Client: How does a nanobody grip a patch of helical leucines and valines while also satisfying the serines and charged side chains around it? That is the problem posed by this anti-sigma factor antagonist from Chlorobiaceae.

The target is MIFHLDTSTGQSVGIVTLKNRIDASNSSELQKVFTQWLQQASVFIFDCKELDFIDSSGLGAIVSCLRKALEQHGDLKLAALGPKVSMIFELTKAKQLFSIFSDATEALQSFSTVGTK

The starting nanobody is EVQLVESGGGLVQPGRSLTLSCAASGFISDDDVMGWYRQAPGKQRELVAFIDFGKTFYADSVKGRFTISRDNAKNSIYLQMNSLRPEDTALYYCAKFILERSGGYPYLYIYWGQGTQVTVSS

A model of the two together, with the target as the first chain:
């Protein structure tokens, strides 16, 4: 997973690229590093374009990350969910918790239109 | 407070069938999502099947061979496993997902059973 800070909208947005799998082997690490990223931004995009698989531990970690962002008056948006990952979010009803976009660019623009006007 | 009890595992020959059962107790709601996971020796736990309001999902490795079903009156889910293969050998876990808000924030609770062993060997 890769993190970078985007300031192109006039607001600091943490962009996280998730790769391959988020499961029991790395879900705790995601939660740990996310608390460090919260020191740099309160709004986030999880770009799932390269995310092929998620299990229950991965889903729980992402919901926990959303909760932590909301506690700091921010948000966490999802982008580019593949069909298998999207189905897991839908079947567990977690999909309704997030704003979901077709790609990270569209998700990023959603912050600028709210924050600039 | 939620307890899940799996049963129906055993030793079977390749090509045979088994039916797993999972009985849930404790707090039950219409929004509950349940599923089956499995863990082979030395591997991570993986999703097998989910069920929500008759909508189902299957891992690619079990599609066409496994069927998940739910009996709401008995608070139970079942996994019918047909055409079993040696690679289906695993400890099979029932899981229940509860999505709640507390203090206005989302929480996902995941409950696991202790598992039932399925061994497919000649």

Consultant: All structures here are computer models, and every effect on binding is a prediction from scoring them. Numbering runs sequentially along each chain, without an antibody scheme.

Client: What about asparagine in place of Phe97 and threonine in place of Ile110, in the binder's CDR3?

Consultant: The pair is predicted to be harmless but no better, so the start remains the current lead. Asn97 keeps target Thr92 and loses Ser56, which Thr110 still touches. Binder Leu99 loses target Lys93.

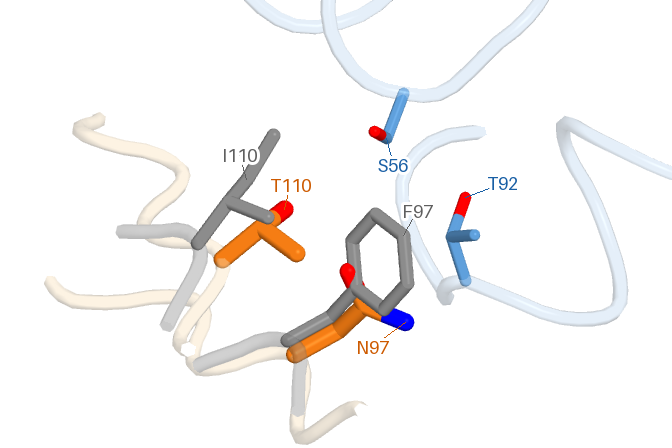
Asn97 and Thr110 near target Ser56 and Thr92, with old side chains gray, new ones orange and target residues blue. Here and below, any dashes link polar atoms that lie close in one sampled model; only those that persist from model to model count as bonds in the text.

Client: Glutamate in place of Leu99, with tyrosine in place of Arg101?

Consultant: This variant ranks lower. Leu99 rests against target Lys93 and Leu97, while Arg101 only grazes Leu97. Charge may suit that greasy spot poorly, but no reliable pose emerges, and neither substitution is isolated.

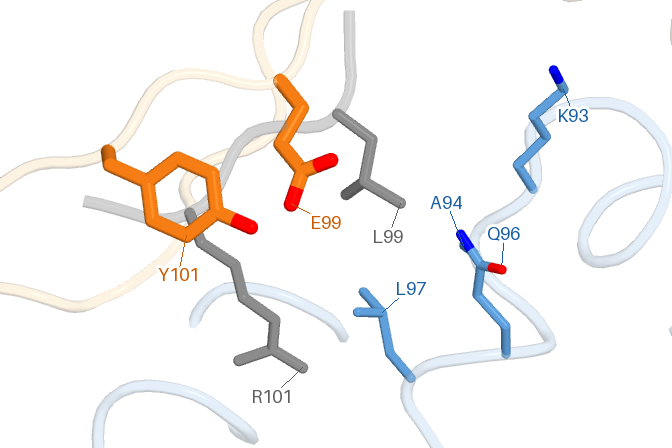
Glu99 and Tyr101 overlaid on the earlier pose, near target Lys93 and Leu97.

Client: Methionine in place of both Phe50 in CDR2 and Pro106 in CDR3?

Consultant: Computed binding goes down. Phe50 covers target Leu91 and Thr92, and Pro106 nestles among Val63, Leu66, Arg67, Leu70 and Leu97. Flexible chains may replace these rings badly, though the new arrangement is uncertain.

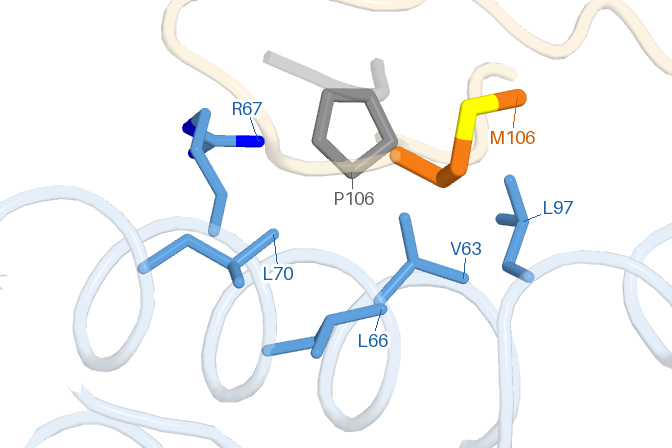
Met106 overlaid on the earlier pose, near target Val63, Leu66 and Leu70.

Client: Glycine in place of Tyr107, in CDR3?

Consultant: That is expected to hurt. The tyrosine lies against target Arg67. Glycine removes the ring and may loosen the loop, and the variant cannot be placed confidently.

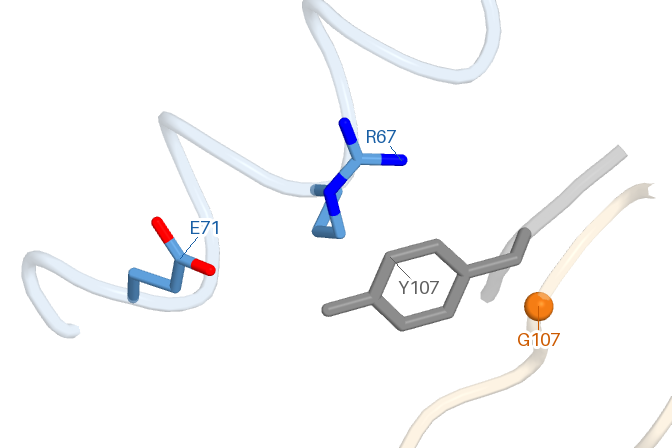
Gly107 overlaid on the earlier pose, near target Arg67 and Glu71.

Client: Valine in place of Phe97?

Consultant: It ranks higher and becomes the current lead. Valine gives up target Ser56 and only brushes Thr92. Binder Trp112 also leaves Ser56, but framework Tyr37 gains hydrogen bonds to that serine's side chain and backbone, and binder Asp52 meets target Leu91. The smaller residue may let its neighbors settle better.

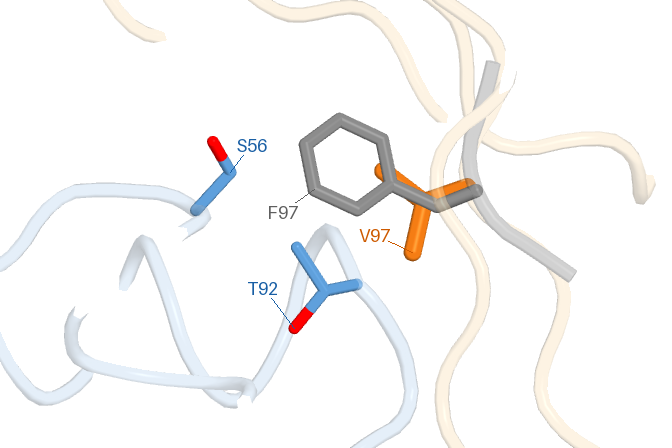
Valine in place of Phe97, beside target Ser56 and Thr92.

Client: Glutamate in place of Tyr107?

Consultant: Computed binding falls sharply. An acid looks like a natural partner for target Arg67, yet no dependable pose results, suggesting that the ring's packing matters more than charge.

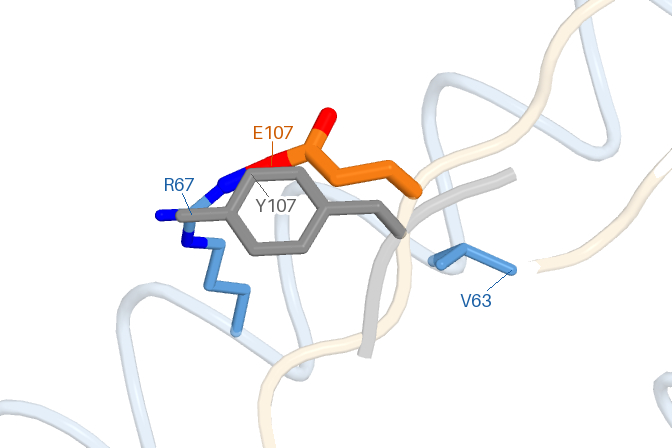
Glu107 beside target Val63 and Arg67.

Client: Tyrosine in place of Leu99?

Consultant: It is far inferior by the score. Leucine fits against target Lys93 and Leu97, where a ring may be too bulky, although the variant's geometry is unresolved.

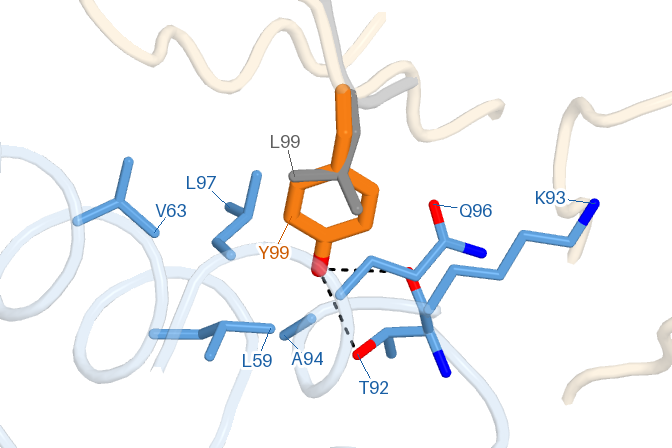
Tyr99 near target Lys93, Ala94 and Leu97.

Client: Asparagine in place of Asp31, in CDR1?

Consultant: The ranking hardly moves, so Asp31 stays. Either side chain only skims target Lys93, apparently leaving little to lose.

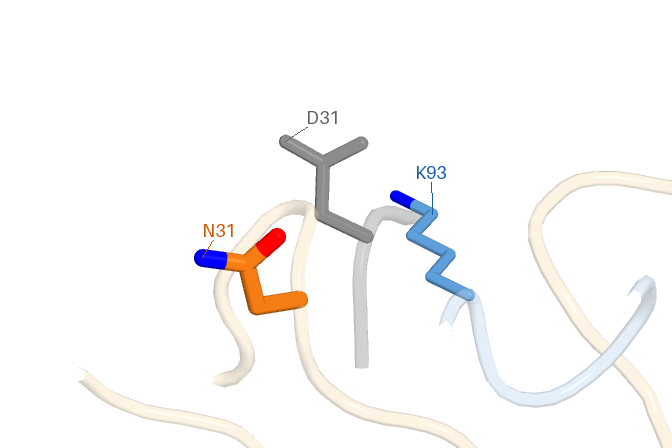
Asn31 near target Lys93, with the old binder overlaid on the new pose.

Client: Glutamine in place of Tyr107?

Consultant: This is predicted to be very harmful. No trustworthy pose replaces the ring's contact with target Arg67. Since glutamine is neutral, charge alone probably does not explain glutamate's result.

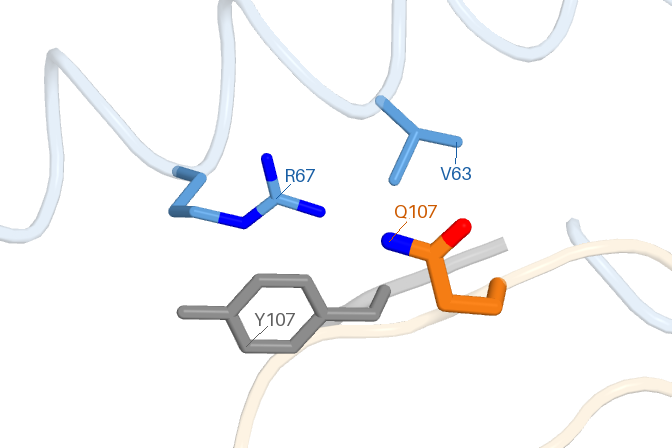
Gln107 beside target Val63 and Arg67.

Client: Isoleucine in place of Phe57 in CDR2, with tyrosine in place of Leu99?

Consultant: The variant ranks far lower. Phe57 covers target Lys84, Met87 and Ile88 in the current lead, and the new contacts are uncertain. Tyr99 alone already ranks far lower, so isoleucine cannot be judged.

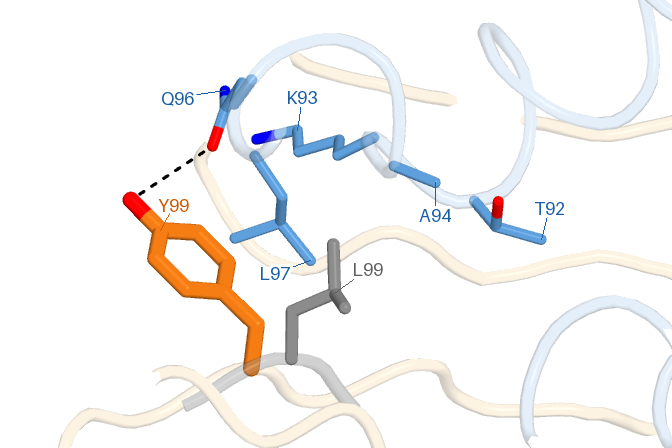
Tyr99 near target Thr92, Lys93 and Leu97.

Client: Tyrosine in place of Val33 in CDR1, and asparagine in place of Tyr105 in CDR3?

Consultant: Together they are expected to hurt badly. Val33 sits against target Leu91 and Thr92, while Tyr105 spans Arg67, Leu70 and Glu71. Crowding at one site or lost coverage at the other is plausible, but there is no firm pose to tell.

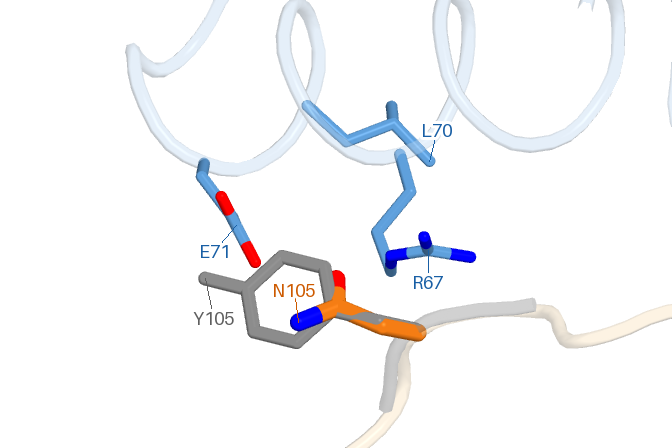
Asn105 near target Arg67, Leu70 and Glu71.

Client: Glycine in place of Asp52 and aspartate in place of Phe53, in the binder's CDR2?

Consultant: Computed binding goes up, and both join the current lead. Position 52 loosens its contact with target Leu91. Binder Phe53 has no steady partner, whereas Asp53 just reaches target Lys93. Binder Asp31 gains a salt bridge to that lysine, and Leu99 meets target Ala94. The benefit may be indirect, and neither substitution earns sole credit.

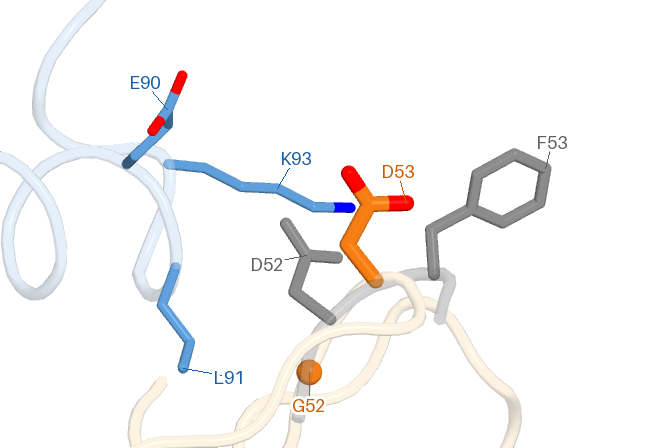
Gly52 and Asp53 near target Glu90, Leu91 and Lys93.

Client: Isoleucine in place of Leu108, in CDR3?

Consultant: It is inferior by the score. Isoleucine keeps target Leu59 and Val63 but loses Gly60. Binder Leu47 and Phe50 lose contacts too, though Phe57 gains target Leu91. Branching nearer the backbone may shift how the nanobody sits.

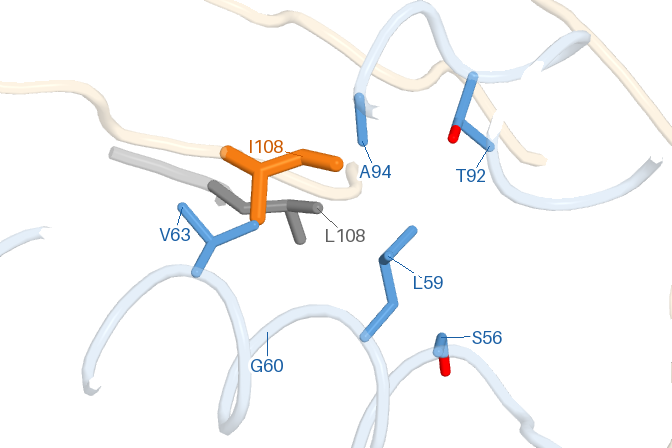
Ile108 beside target Leu59, Gly60 and Val63.

Client: And tyrosine in place of Leu99 on this lead?

Consultant: It ranks lower here too. Tyrosine retains target Leu97 but loses Ala94, consistent with a space better shaped for leucine.

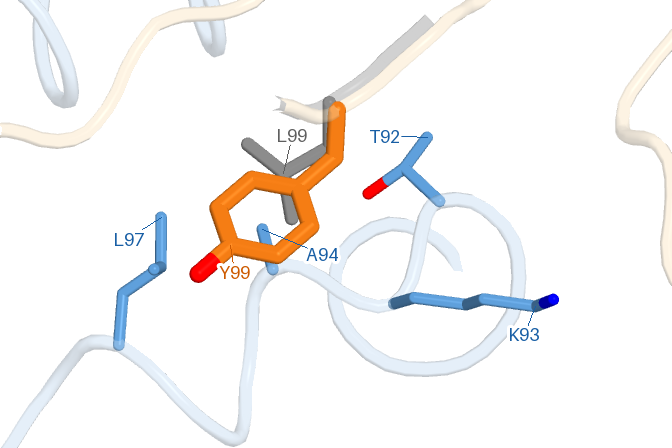
Tyr99 beside target Ala94 and Leu97.

Client: Serine in place of Gly52, with glutamate in place of Tyr107?

Consultant: The combination is predicted to be harmful. Ser52 gains a hydrogen bond to the backbone of target Leu91, and Glu107 a salt bridge to Arg67. However, binder Asp31 loses its bridge to target Lys93, and Phe50 and Leu99 lose target Ile88 and Ala94 respectively. Those losses may outweigh the new polar bonds.

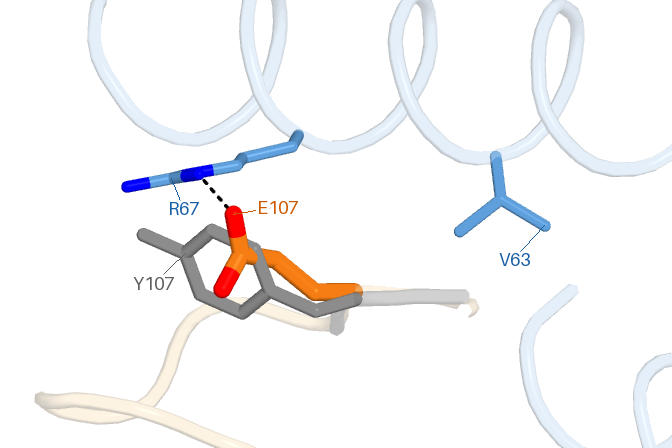
Glu107 near target Val63 and Arg67.

Client: Glutamine in place of both Asp31 and Tyr105?

Consultant: Computed binding drops. Gln31 forfeits the salt bridge and backbone hydrogen bond to target Lys93. Gln105 keeps target Arg67 but loses Leu70 and Glu71. Either loss could be responsible.

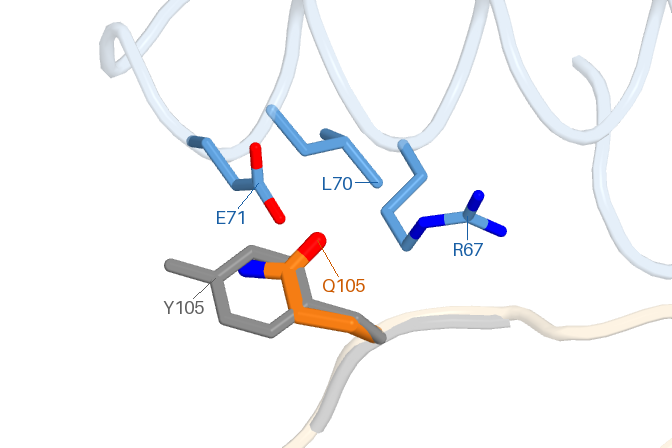
Gln105 near target Arg67, Leu70 and Glu71.

Client: Tyrosine in place of Phe57, with glycine in place of Tyr107?

Consultant: This ranks much lower. Tyr57 keeps target Ile88 and trades the target's Phe53 for Met87 and Leu91, while Gly107 scarcely reaches Arg67. Framework Gln44 and Leu47 lose contacts as well. Glycine alone is predicted to hurt, so tyrosine's share is unclear.

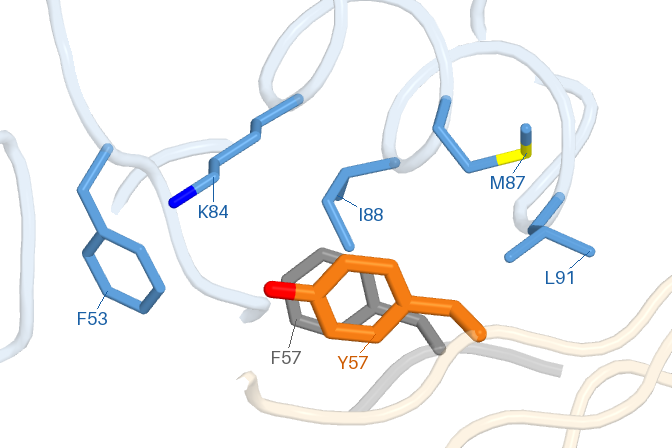
Tyr57 among target Phe53, Met87, Ile88 and Leu91.

Client: Leucine in place of Pro106?

Consultant: It is expected to hurt greatly. Proline fills the hydrophobic patch around target Val63, Leu66 and Leu70, and its backbone hydrogen-bonds to Arg67. Leucine yields no convincing pose, so proline's shape and rigidity probably matter beyond greasiness.

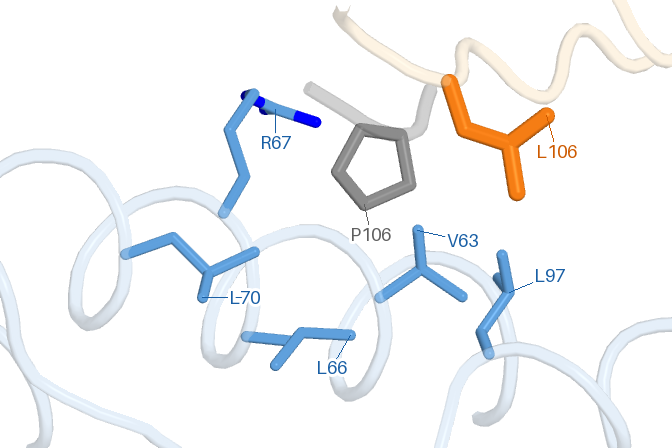
Leu106 overlaid on the earlier pose, near target Val63, Leu66, Arg67 and Leu70.

Client: Glutamine in place of Ile110?

Consultant: This variant is far superior by the score and is kept. Isoleucine merely leans on target Ser56. Glutamine preserves that contact and adds hydrogen bonds to Ser56 and Ser57, including the latter's backbone. Satisfying these polar groups seems to outweigh a lost salt bridge between binder Lys55 and target Glu90. Threonine, seen only in a paired substitution, may be too short to do likewise.

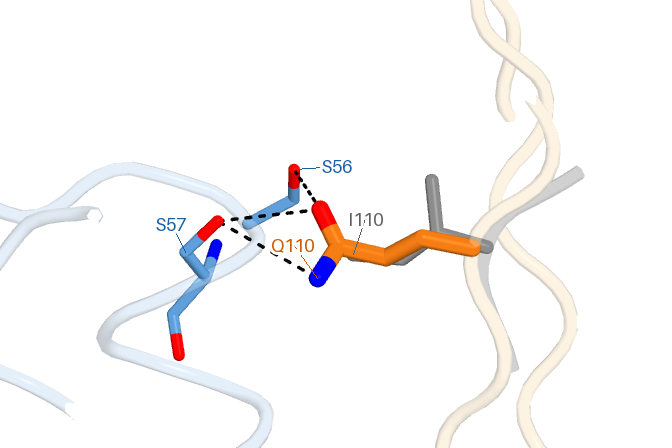
Gln110 beside target Ser56 and Ser57.

Client: Which design comes out best overall?

Consultant: The one carrying Gly52, Asp53, Val97 and Gln110, which ranks far higher than the start and has a confidently predicted interface.

Its sequence is EVQLVESGGGLVQPGRSLTLSCAASGFISDDDVMGWYRQAPGKQRELVAFIGDGKTFYADSVKGRFTISRDNAKNSIYLQMNSLRPEDTALYYCAKVILERSGGYPYLYQYWGQGTQVTVSS

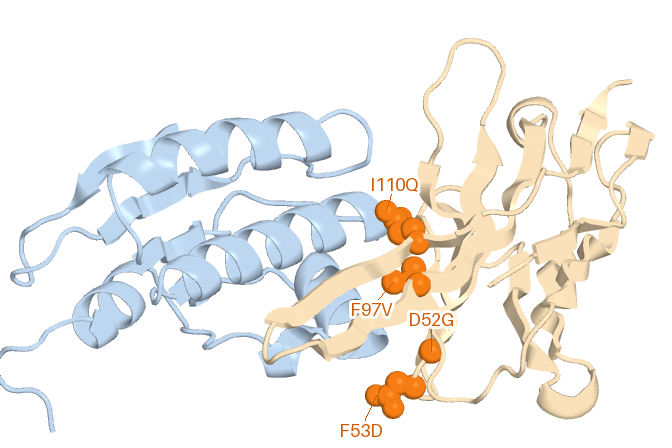
The final complex, with the target pale blue, the binder pale orange and side chains that differ from the start as orange spheres.

Client: So what does this target want from a binder?

Consultant: The predictions favor a closely fitted CDR3 over the target's hydrophobic helices: leucines at 99 and 108, proline at 106, and tyrosines at 105 and 107 against target Arg67. Binder Val33, Phe50 and Phe57 cover the patch around target Ile88 and Leu91, though no variant isolates their contributions.

At the rim, they favor hydrogen bonds from Gln110 and Tyr37 to the target's serines, with a compact valine at 97. Binder acids face target lysines, Asp31 and Asp53 at Lys93 and Asp60 at Lys84, with Gly52 accompanying Asp53.

They disfavor tyrosine at 99, isoleucine at 108, replacing Pro106, and giving up the ring at 107, even for a possible salt bridge.